# Fitting a helical minibinder to a KaiB family protein

How does a small helical protein hold on to a surface made largely of loops? This site, on a circadian clock KaiB family protein from Nocardioides sp., mixes small hydrophobic side chains with exposed backbone and charges of both signs. A binder has to cover the greasy parts while offering a partner to any polar group it takes away from water.

The target sequence: MNHDCAIEPGDQAEVSHQFRLFIAGASPRSARARNNLVRVCDDTVPGDYAIEVVDVLDQPDLAEDFSVLATPLVVRVTPLPPRRAVGDFTDLQRLAAAMDLYRLPQEESTT

The 90-residue starting design: MSEFDFEELLEENEEEVKREIKRVFEELRKTTKNPTVRRLLGILLADADEDEPEEMFDYLRRLSKMDPEVKEAYEPLLKKFKEMFEAMRQ

Co-folded model of the target and the binder:
């Protein structure tokens, strides 16, 4: 029963790439940033990422903990070490590089 | 103090509305004692020229619930914009 029918609390943590996107309100710039991050993740790590959107006006203490000075700000929380980028991410290749989402054709899990 | 049509206000007054909102943000950042609110004001000011004025005004409304100094600046500004709007429609 516990093996196959329960979605364990760790299922969301089973994605390798966890992002936090800090925004200030639901602006067009915030929407562009979110859409571009999703696009990059779908292109590089499809099905292996999660994005938590954090509005700094709703959670100012979390924004302080992450030293947020401008928005939109994306933080790749995992894998370590963390990566950060500011902007609305219109250059998708630049965003992918900043997030270390550089998909190589070789097998990293050989052997 | 009800809503007014902010988009109509902007059609004839965009630069003045933007200038007044930014001026209030900048003054409050210097005078607000709440360090959390000061930091949020700094974040919001970094993008003031790129955000829509209605969004910037709403940010001020949301901050006014966190800090009485912001509230004291927000309420007169809301009244000023309502008066500007009413003057347009006579």

All structures here are computed, and every change in binding is a prediction rather than a measurement.

The binder begins with helices 2 and 3 against the target. Its Thr36, Leu40, Ile43 and Leu63 meet a hydrophobic patch formed by target Val56, Leu57, Pro60, Val68, Leu69 and Ala70. Around that patch, binder Arg39 pairs with target Glu64, and binder Arg62 with target Asp55 and Asp58, while the binder's Asp47, Glu50 and Asp51 surround target Arg29.

Mutations are always in the binder. Each variant is built from, and compared with, the working design, meaning the best one so far.

## I43Y + L44V + D47L + Y59F

This variant is a far poorer predicted binder, and it cannot be placed reliably on the target. Ile43 normally rests against target Val68, Leu69 and Ala70, where tyrosine may be too bulky. Leucine cannot keep Asp47's salt bridge, and phenylalanine lacks the hydroxyl Tyr59 offers to the backbone of target Ala24. Leu44 only grazes the target, and no single mutation can be blamed.

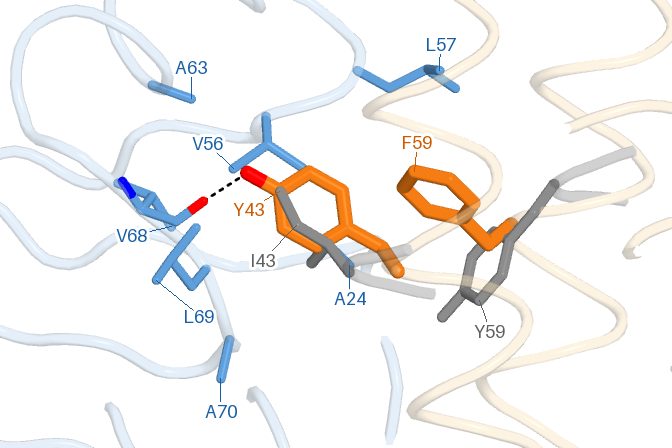
I43Y and Y59F near target Ala24, Leu57, Val68 and Leu69, with old side chains gray, new ones orange and target residues blue. In every panel, a dashed line is a polar contact in that particular model; the text counts only contacts that most of the models share.

## L44I + L63W

The pair is predicted to be strongly deleterious, leaving no dependable pose. Leu63 lies against target Leu57, and tryptophan may not fit that space. Isoleucine at 44 also brings a branch closer to the backbone, which could disturb helix 2.

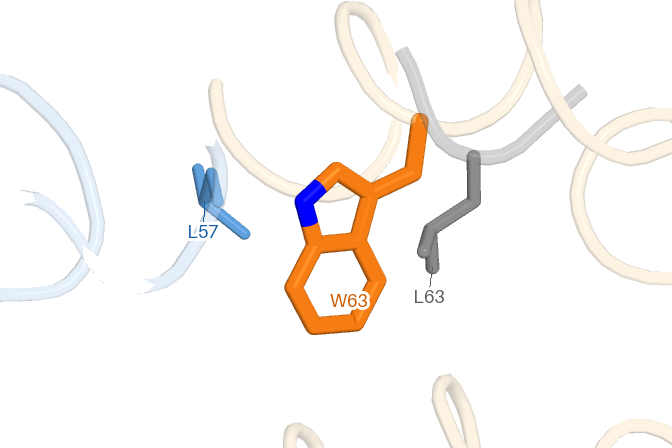
L63W beside target Leu57.

## R39L + D51E

These mutations make a poorer predicted binder. Leu39 reaches target Leu69 but gives up arginine's salt bridge to Glu64 and hydrogen bond to the Pro60 backbone. Glu51 keeps its charge yet loses target Arg29 and only brushes Ser27. Binder Thr36 picks up a hydrogen bond to target Glu64, apparently too little to repay those losses.

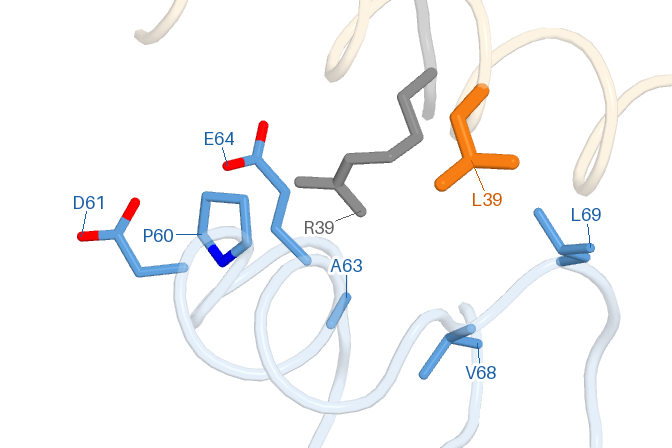
R39L among target Pro60, Glu64 and Leu69.

## R39H + L40W

The prediction is strongly deleterious, with the binder's position uncertain. Leu40 sits against target Val56 and Pro60, where a double ring could push the surfaces apart. Histidine, shorter than arginine and mostly uncharged, is unlikely to keep the salt bridge to target Glu64.

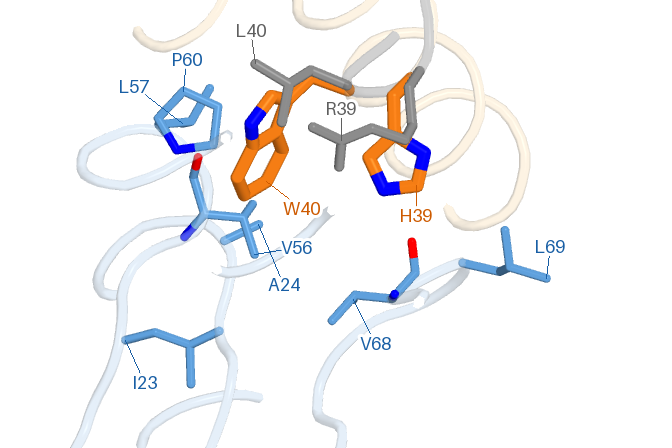
L40W and R39H laid onto the earlier design's pose, near target Val56, Pro60 and Leu69.

## D47E + R62K

Although both charges are preserved, this is a much poorer predicted binder with no trustworthy pose. Arg62 bridges target Asp55 and Asp58 while lying along Leu57, something lysine's compact amine may do less well than a broad guanidinium. Glutamate's extra carbon could also misplace the charge that Asp47 presents to target Arg29.

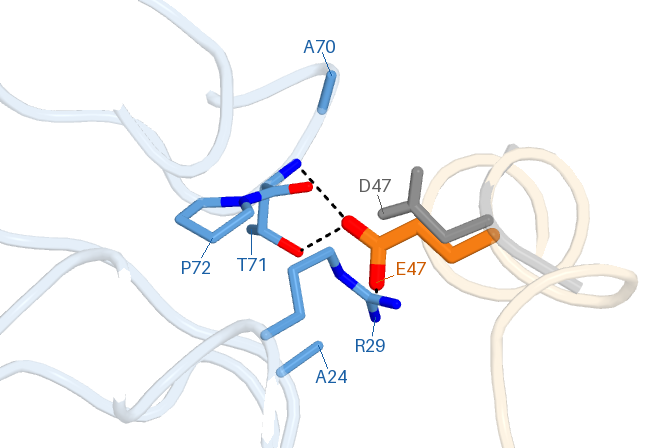
D47E near target Arg29, Ala70 and Thr71.

## D47V + L63F

This combination is predicted to be highly deleterious, and no clear binding mode emerges. Valine removes a partner for target Arg29 and is a weak helix former. Phenylalanine keeps position 63 hydrophobic, but its rigid ring may suit target Leu57 less well than leucine does.

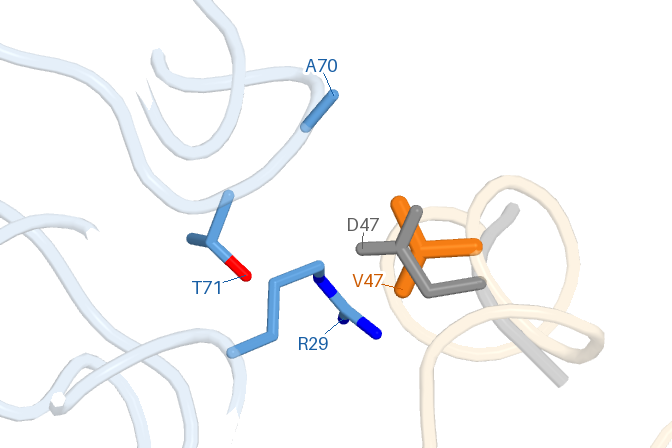
D47V laid onto the earlier design's pose, near target Arg29, Ala70 and Thr71.

## R39M + R62Y

The variant is a far poorer predicted binder whose placement is unresolved. Both arginines face acidic target residues, Glu64 for one and Asp55 and Asp58 for the other. The replacements offer hydrophobic surface but cannot form salt bridges, which plausibly explains the decline.

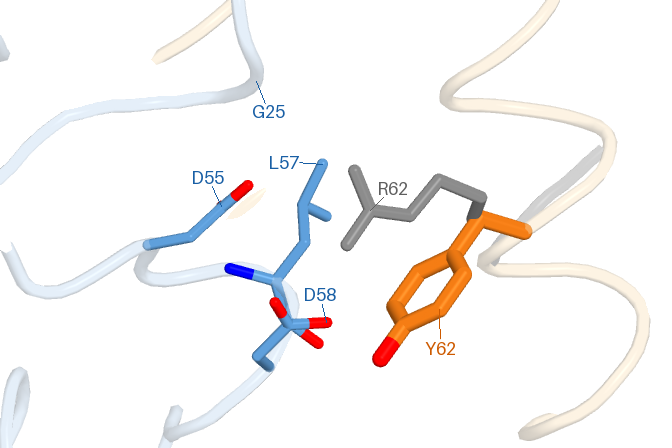
R62Y laid onto the earlier design's pose, near target Asp55, Leu57 and Asp58.

## R39N + L40F + I43V + D51L

Together these are predicted to be severely deleterious, and the model finds no convincing complex. The hydrophobic center is enlarged at 40 and trimmed at 43, while the charges that pair with target Glu64 and Arg29 disappear. Any of these changes could contribute.

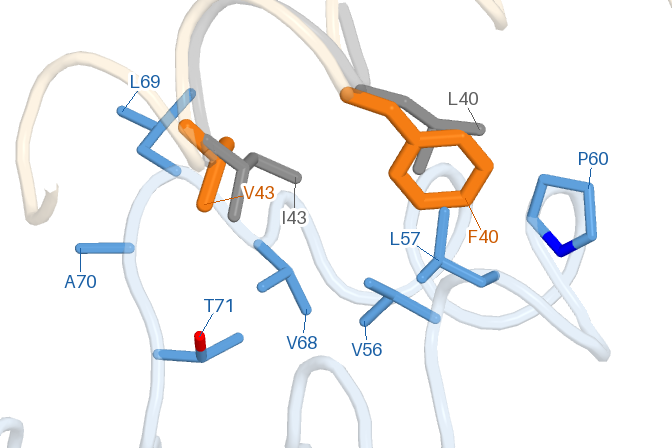
L40F and I43V laid onto the earlier design's pose, near target Val56, Pro60, Leu69 and Ala70.

## E50Q + K82R

This variant is a better predicted binder and becomes the working design. Glu50 formed a salt bridge with target Arg29, whereas Gln50 simply rests against it. With binder Asp47 and Asp51 already serving that arginine, another carboxylate may cost more to dehydrate than it returns. Position 82, on helix 4, has no lasting target contact before or after, though an indirect contribution remains possible.

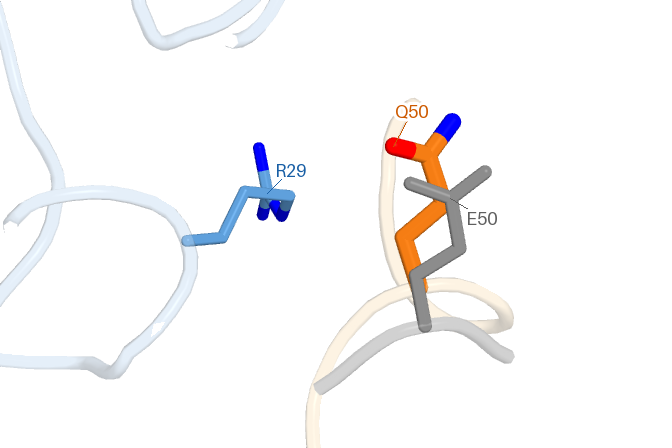
E50Q beside target Arg29.

## L40Y + E55I + Y59L + R62N

The set is predicted to be strongly deleterious, with no reliable pose to inspect. Tyrosine brings bulk and a hydroxyl to Leu40's hydrophobic seat, and isoleucine replaces a glutamate beside target Ser27. Leu59 cannot supply the side-chain hydrogen bond to target Ala24, nor Asn62 the charge for the target's aspartates.

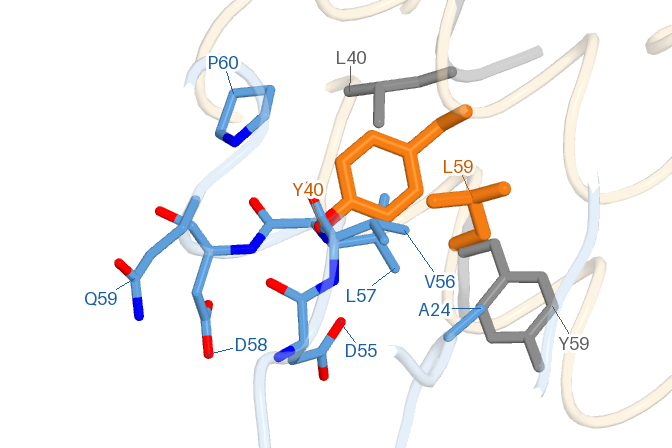
L40Y and Y59L laid onto the earlier design's pose, near target Ala24, Val56, Leu57 and Pro60.

## G42K + R62A

The result is a poorer predicted binder. Ala62 loses the salt bridges to target Asp55 and Asp58 and keeps only a glancing contact with Leu57, from which binder Leu63 also withdraws. Lys42, like the glycine before it, hardly reaches target Leu69. Binder Ala46 gains contact with target Ala70, but the missing arginine probably matters more.

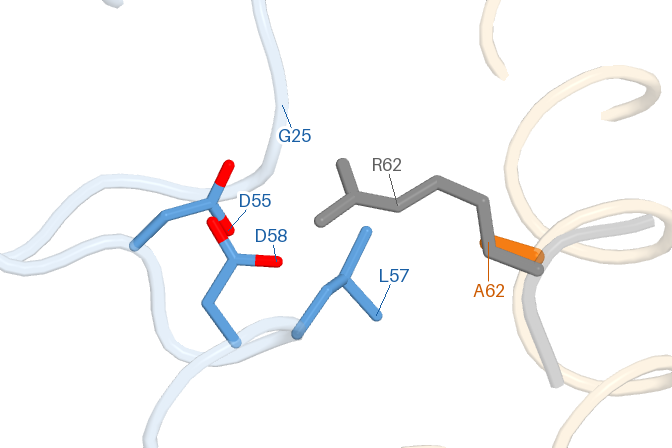
R62A near target Asp55, Leu57 and Asp58.

## T36I + R39M + D47Q + E55F

These mutations are predicted to be roughly neutral, so the working design stays. Ile36 keeps threonine's contact with target Pro60. Met39 gives up a salt bridge but spreads across target Pro60, Ala63 and Glu64, while Gln47 trades target Arg29 for a hydrogen bond to Thr71. Phe55 extends from target Ser27 to Pro28. Gains may offset losses here, but clearly the salt bridges at 39 and 47 can be replaced in the model.

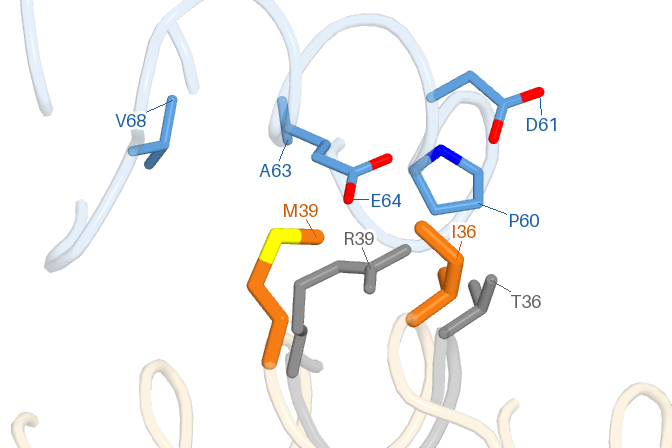
R39M and T36I near target Pro60, Ala63 and Glu64.

## E12K + D51A + E52D + R62G

This is a much poorer predicted binder, without a settled position on the target. Glu12 and Glu52 have no persistent target contacts, so suspicion falls on the other mutations. Ala51 cannot pair with target Arg29, and Gly62 both abandons the target's aspartates and may loosen helix 3.

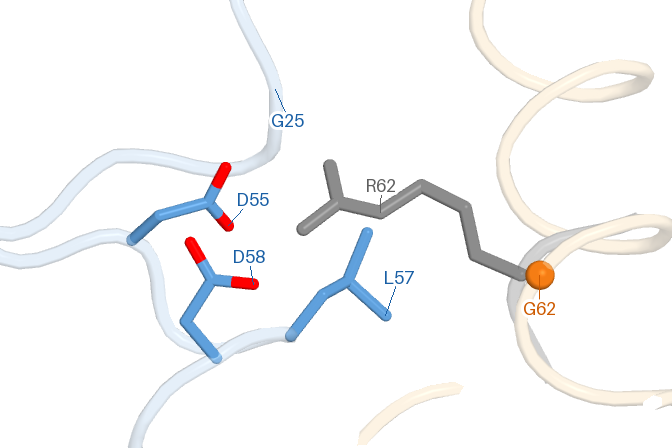
R62G laid onto the earlier design's pose, near target Asp55, Leu57 and Asp58.

## E55R + Y59E

The pair is predicted to be deleterious. The binder's new Arg55 hydrogen-bonds to the backbone of target Ala24 and Ala26 and retains contact with Ser27. Glu59 still touches target Leu57 but loses tyrosine's hydrogen bond and packing with Ala24. A carboxylate cannot donate to a backbone carbonyl and may be unwelcome near the target's aspartates, perhaps outweighing what arginine adds.

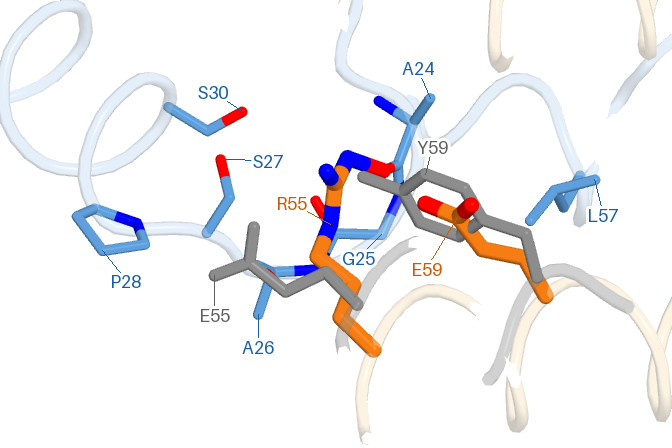
E55R and Y59E near target Ala24, Ala26, Ser27 and Leu57.

## L40M + E55Q

Mild as they look, these mutations give a far poorer predicted binder. Met40 touches target Val56 and Pro60 just as leucine did, and Gln55 stays against target Ser27. The contacts do not explain the drop.

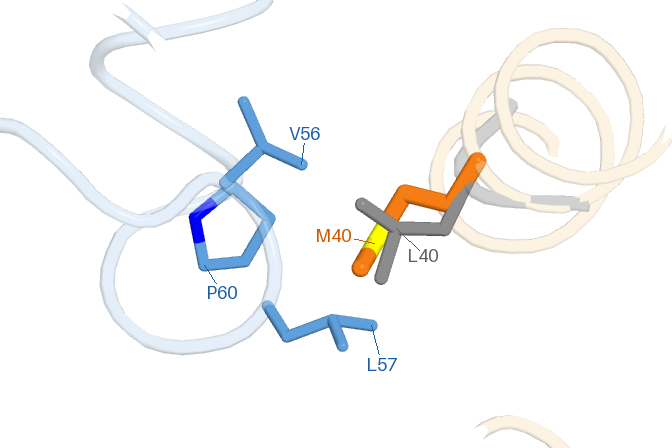
L40M near target Val56, Leu57 and Pro60.

## D51E + L63T

The predicted effect is strongly deleterious, and the pose is uncertain. Glutamate at 51 already failed to hold target Arg29 in an earlier variant. Threonine is smaller and more polar than Leu63, so it may also leave target Leu57 poorly covered.

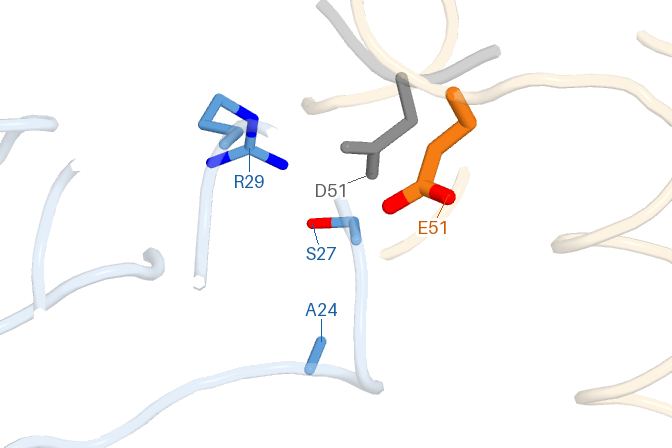
D51E laid onto the earlier design's pose, near target Ser27 and Arg29.

## R39N + I43V

This variant is a much poorer predicted binder. Asn39 finds a hydrogen bond to the backbone of target Val68 but loses Glu64. Val43 keeps target Leu69 and Ala70 while letting go of Val68. Target Pro60 loses binder Leu40 and gains binder Met66, suggesting that the shorter side chains let the hydrophobic center shift.

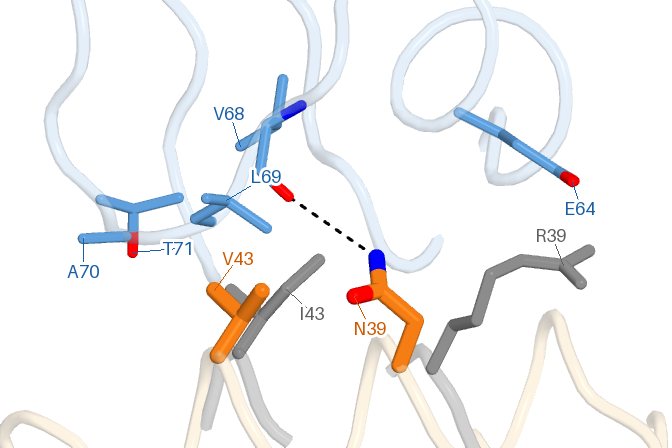
I43V and R39N near target Glu64, Val68, Leu69 and Ala70.

## P35K + R38K + Y59Q + M66Y

The combination is predicted to be beneficial and is carried forward as the working design. Gln59 preserves the hydrogen bond to the backbone of target Ala24 and the contact with Leu57, suggesting that a donor matters more here than a ring. Lys35, Lys38 and Tyr66 make no sustained target contact, although replacing proline could steady helix 2.

Elsewhere, binder Leu40 gains target Leu57, and the backbone of Gln50 hydrogen-bonds to target Arg29. Binder Asp47 loses its salt bridge to that arginine and settles against target Thr71. The credit cannot be assigned to one mutation.

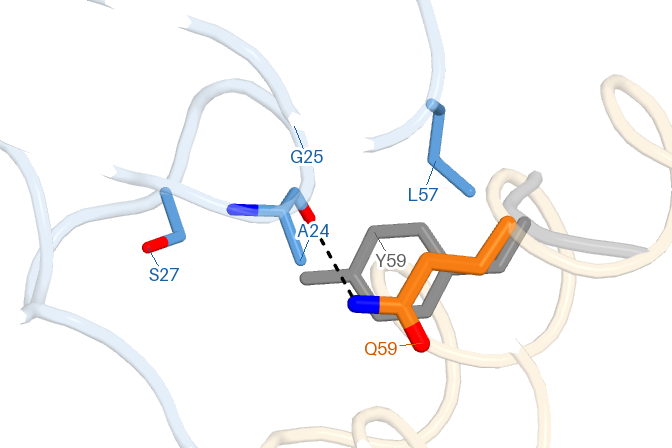
Y59Q near target Ala24, Gly25 and Leu57.

## R39Y + L78R

This pair yields a better predicted binder and is kept. By now Arg39 merely leans on target Glu64, with no salt bridge. Tyr39 lies against target Ala63 and Glu64 and hydrogen-bonds to the backbone of both, as well as that of Val68. A rigid ring with a polar tip seems well suited to this mix of carbon and exposed backbone.

Binder Ile43 also gains target Val56, and Tyr66 hydrogen-bonds to the backbone of target Leu57. Position 78 has no regular target contact, making tyrosine the likelier contributor, though it is not tested alone.

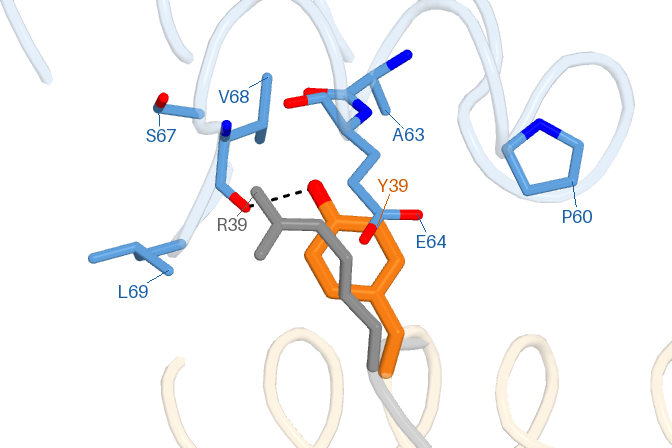
R39Y near target Ala63, Glu64 and Val68.

## What this target wants from a binder

The best design overall carries P35K + R38K + R39Y + E50Q + Y59Q + M66Y + L78R + K82R. It is a far better predicted binder than the start, with a confidently modelled interface in which Asp47 again pairs with target Arg29 and also hydrogen-bonds to Thr71.

Its sequence: MSEFDFEELLEENEEEVKREIKRVFEELRKTTKNKTVKYLLGILLADADQDEPEEMFDQLRRLSKYDPEVKEAYEPLRKKFREMFEAMRQ

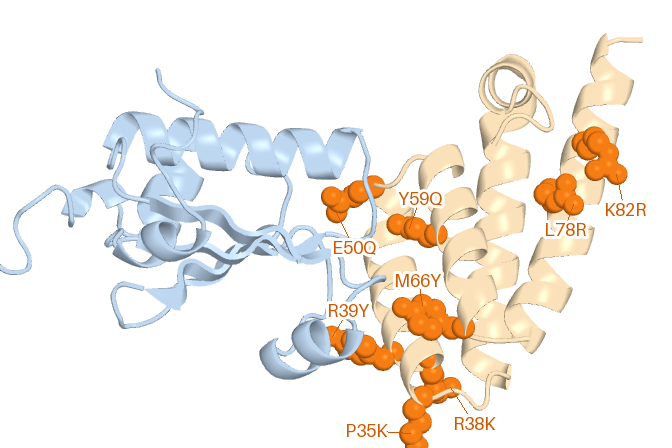
The final complex, with the target pale blue, the binder pale orange and side chains that differ from the start shown as orange spheres.

Since mutations always come in groups, lessons about single positions are inferences. The predictions favor an aliphatic center of binder Leu40, Ile43 and Leu63 over the target's hydrophobic patch. Every variant that alters one of these is a far poorer predicted binder, whether the replacement is aromatic, smaller or more flexible.

Around that center, they favor Arg62 facing target Asp55 and Asp58, and Asp51 facing target Arg29, helped by Asp47 and a neutral Gln50. Exposed target backbone appears best served by uncharged hydrogen-bonding side chains: Tyr39 at Ala63, Glu64 and Val68, Gln59 at Ala24, and Tyr66 at Leu57.

The changes to avoid are reshaping the aliphatic center, removing the donor at 59, and replacing Arg62 or Asp51, even with a residue of the same charge.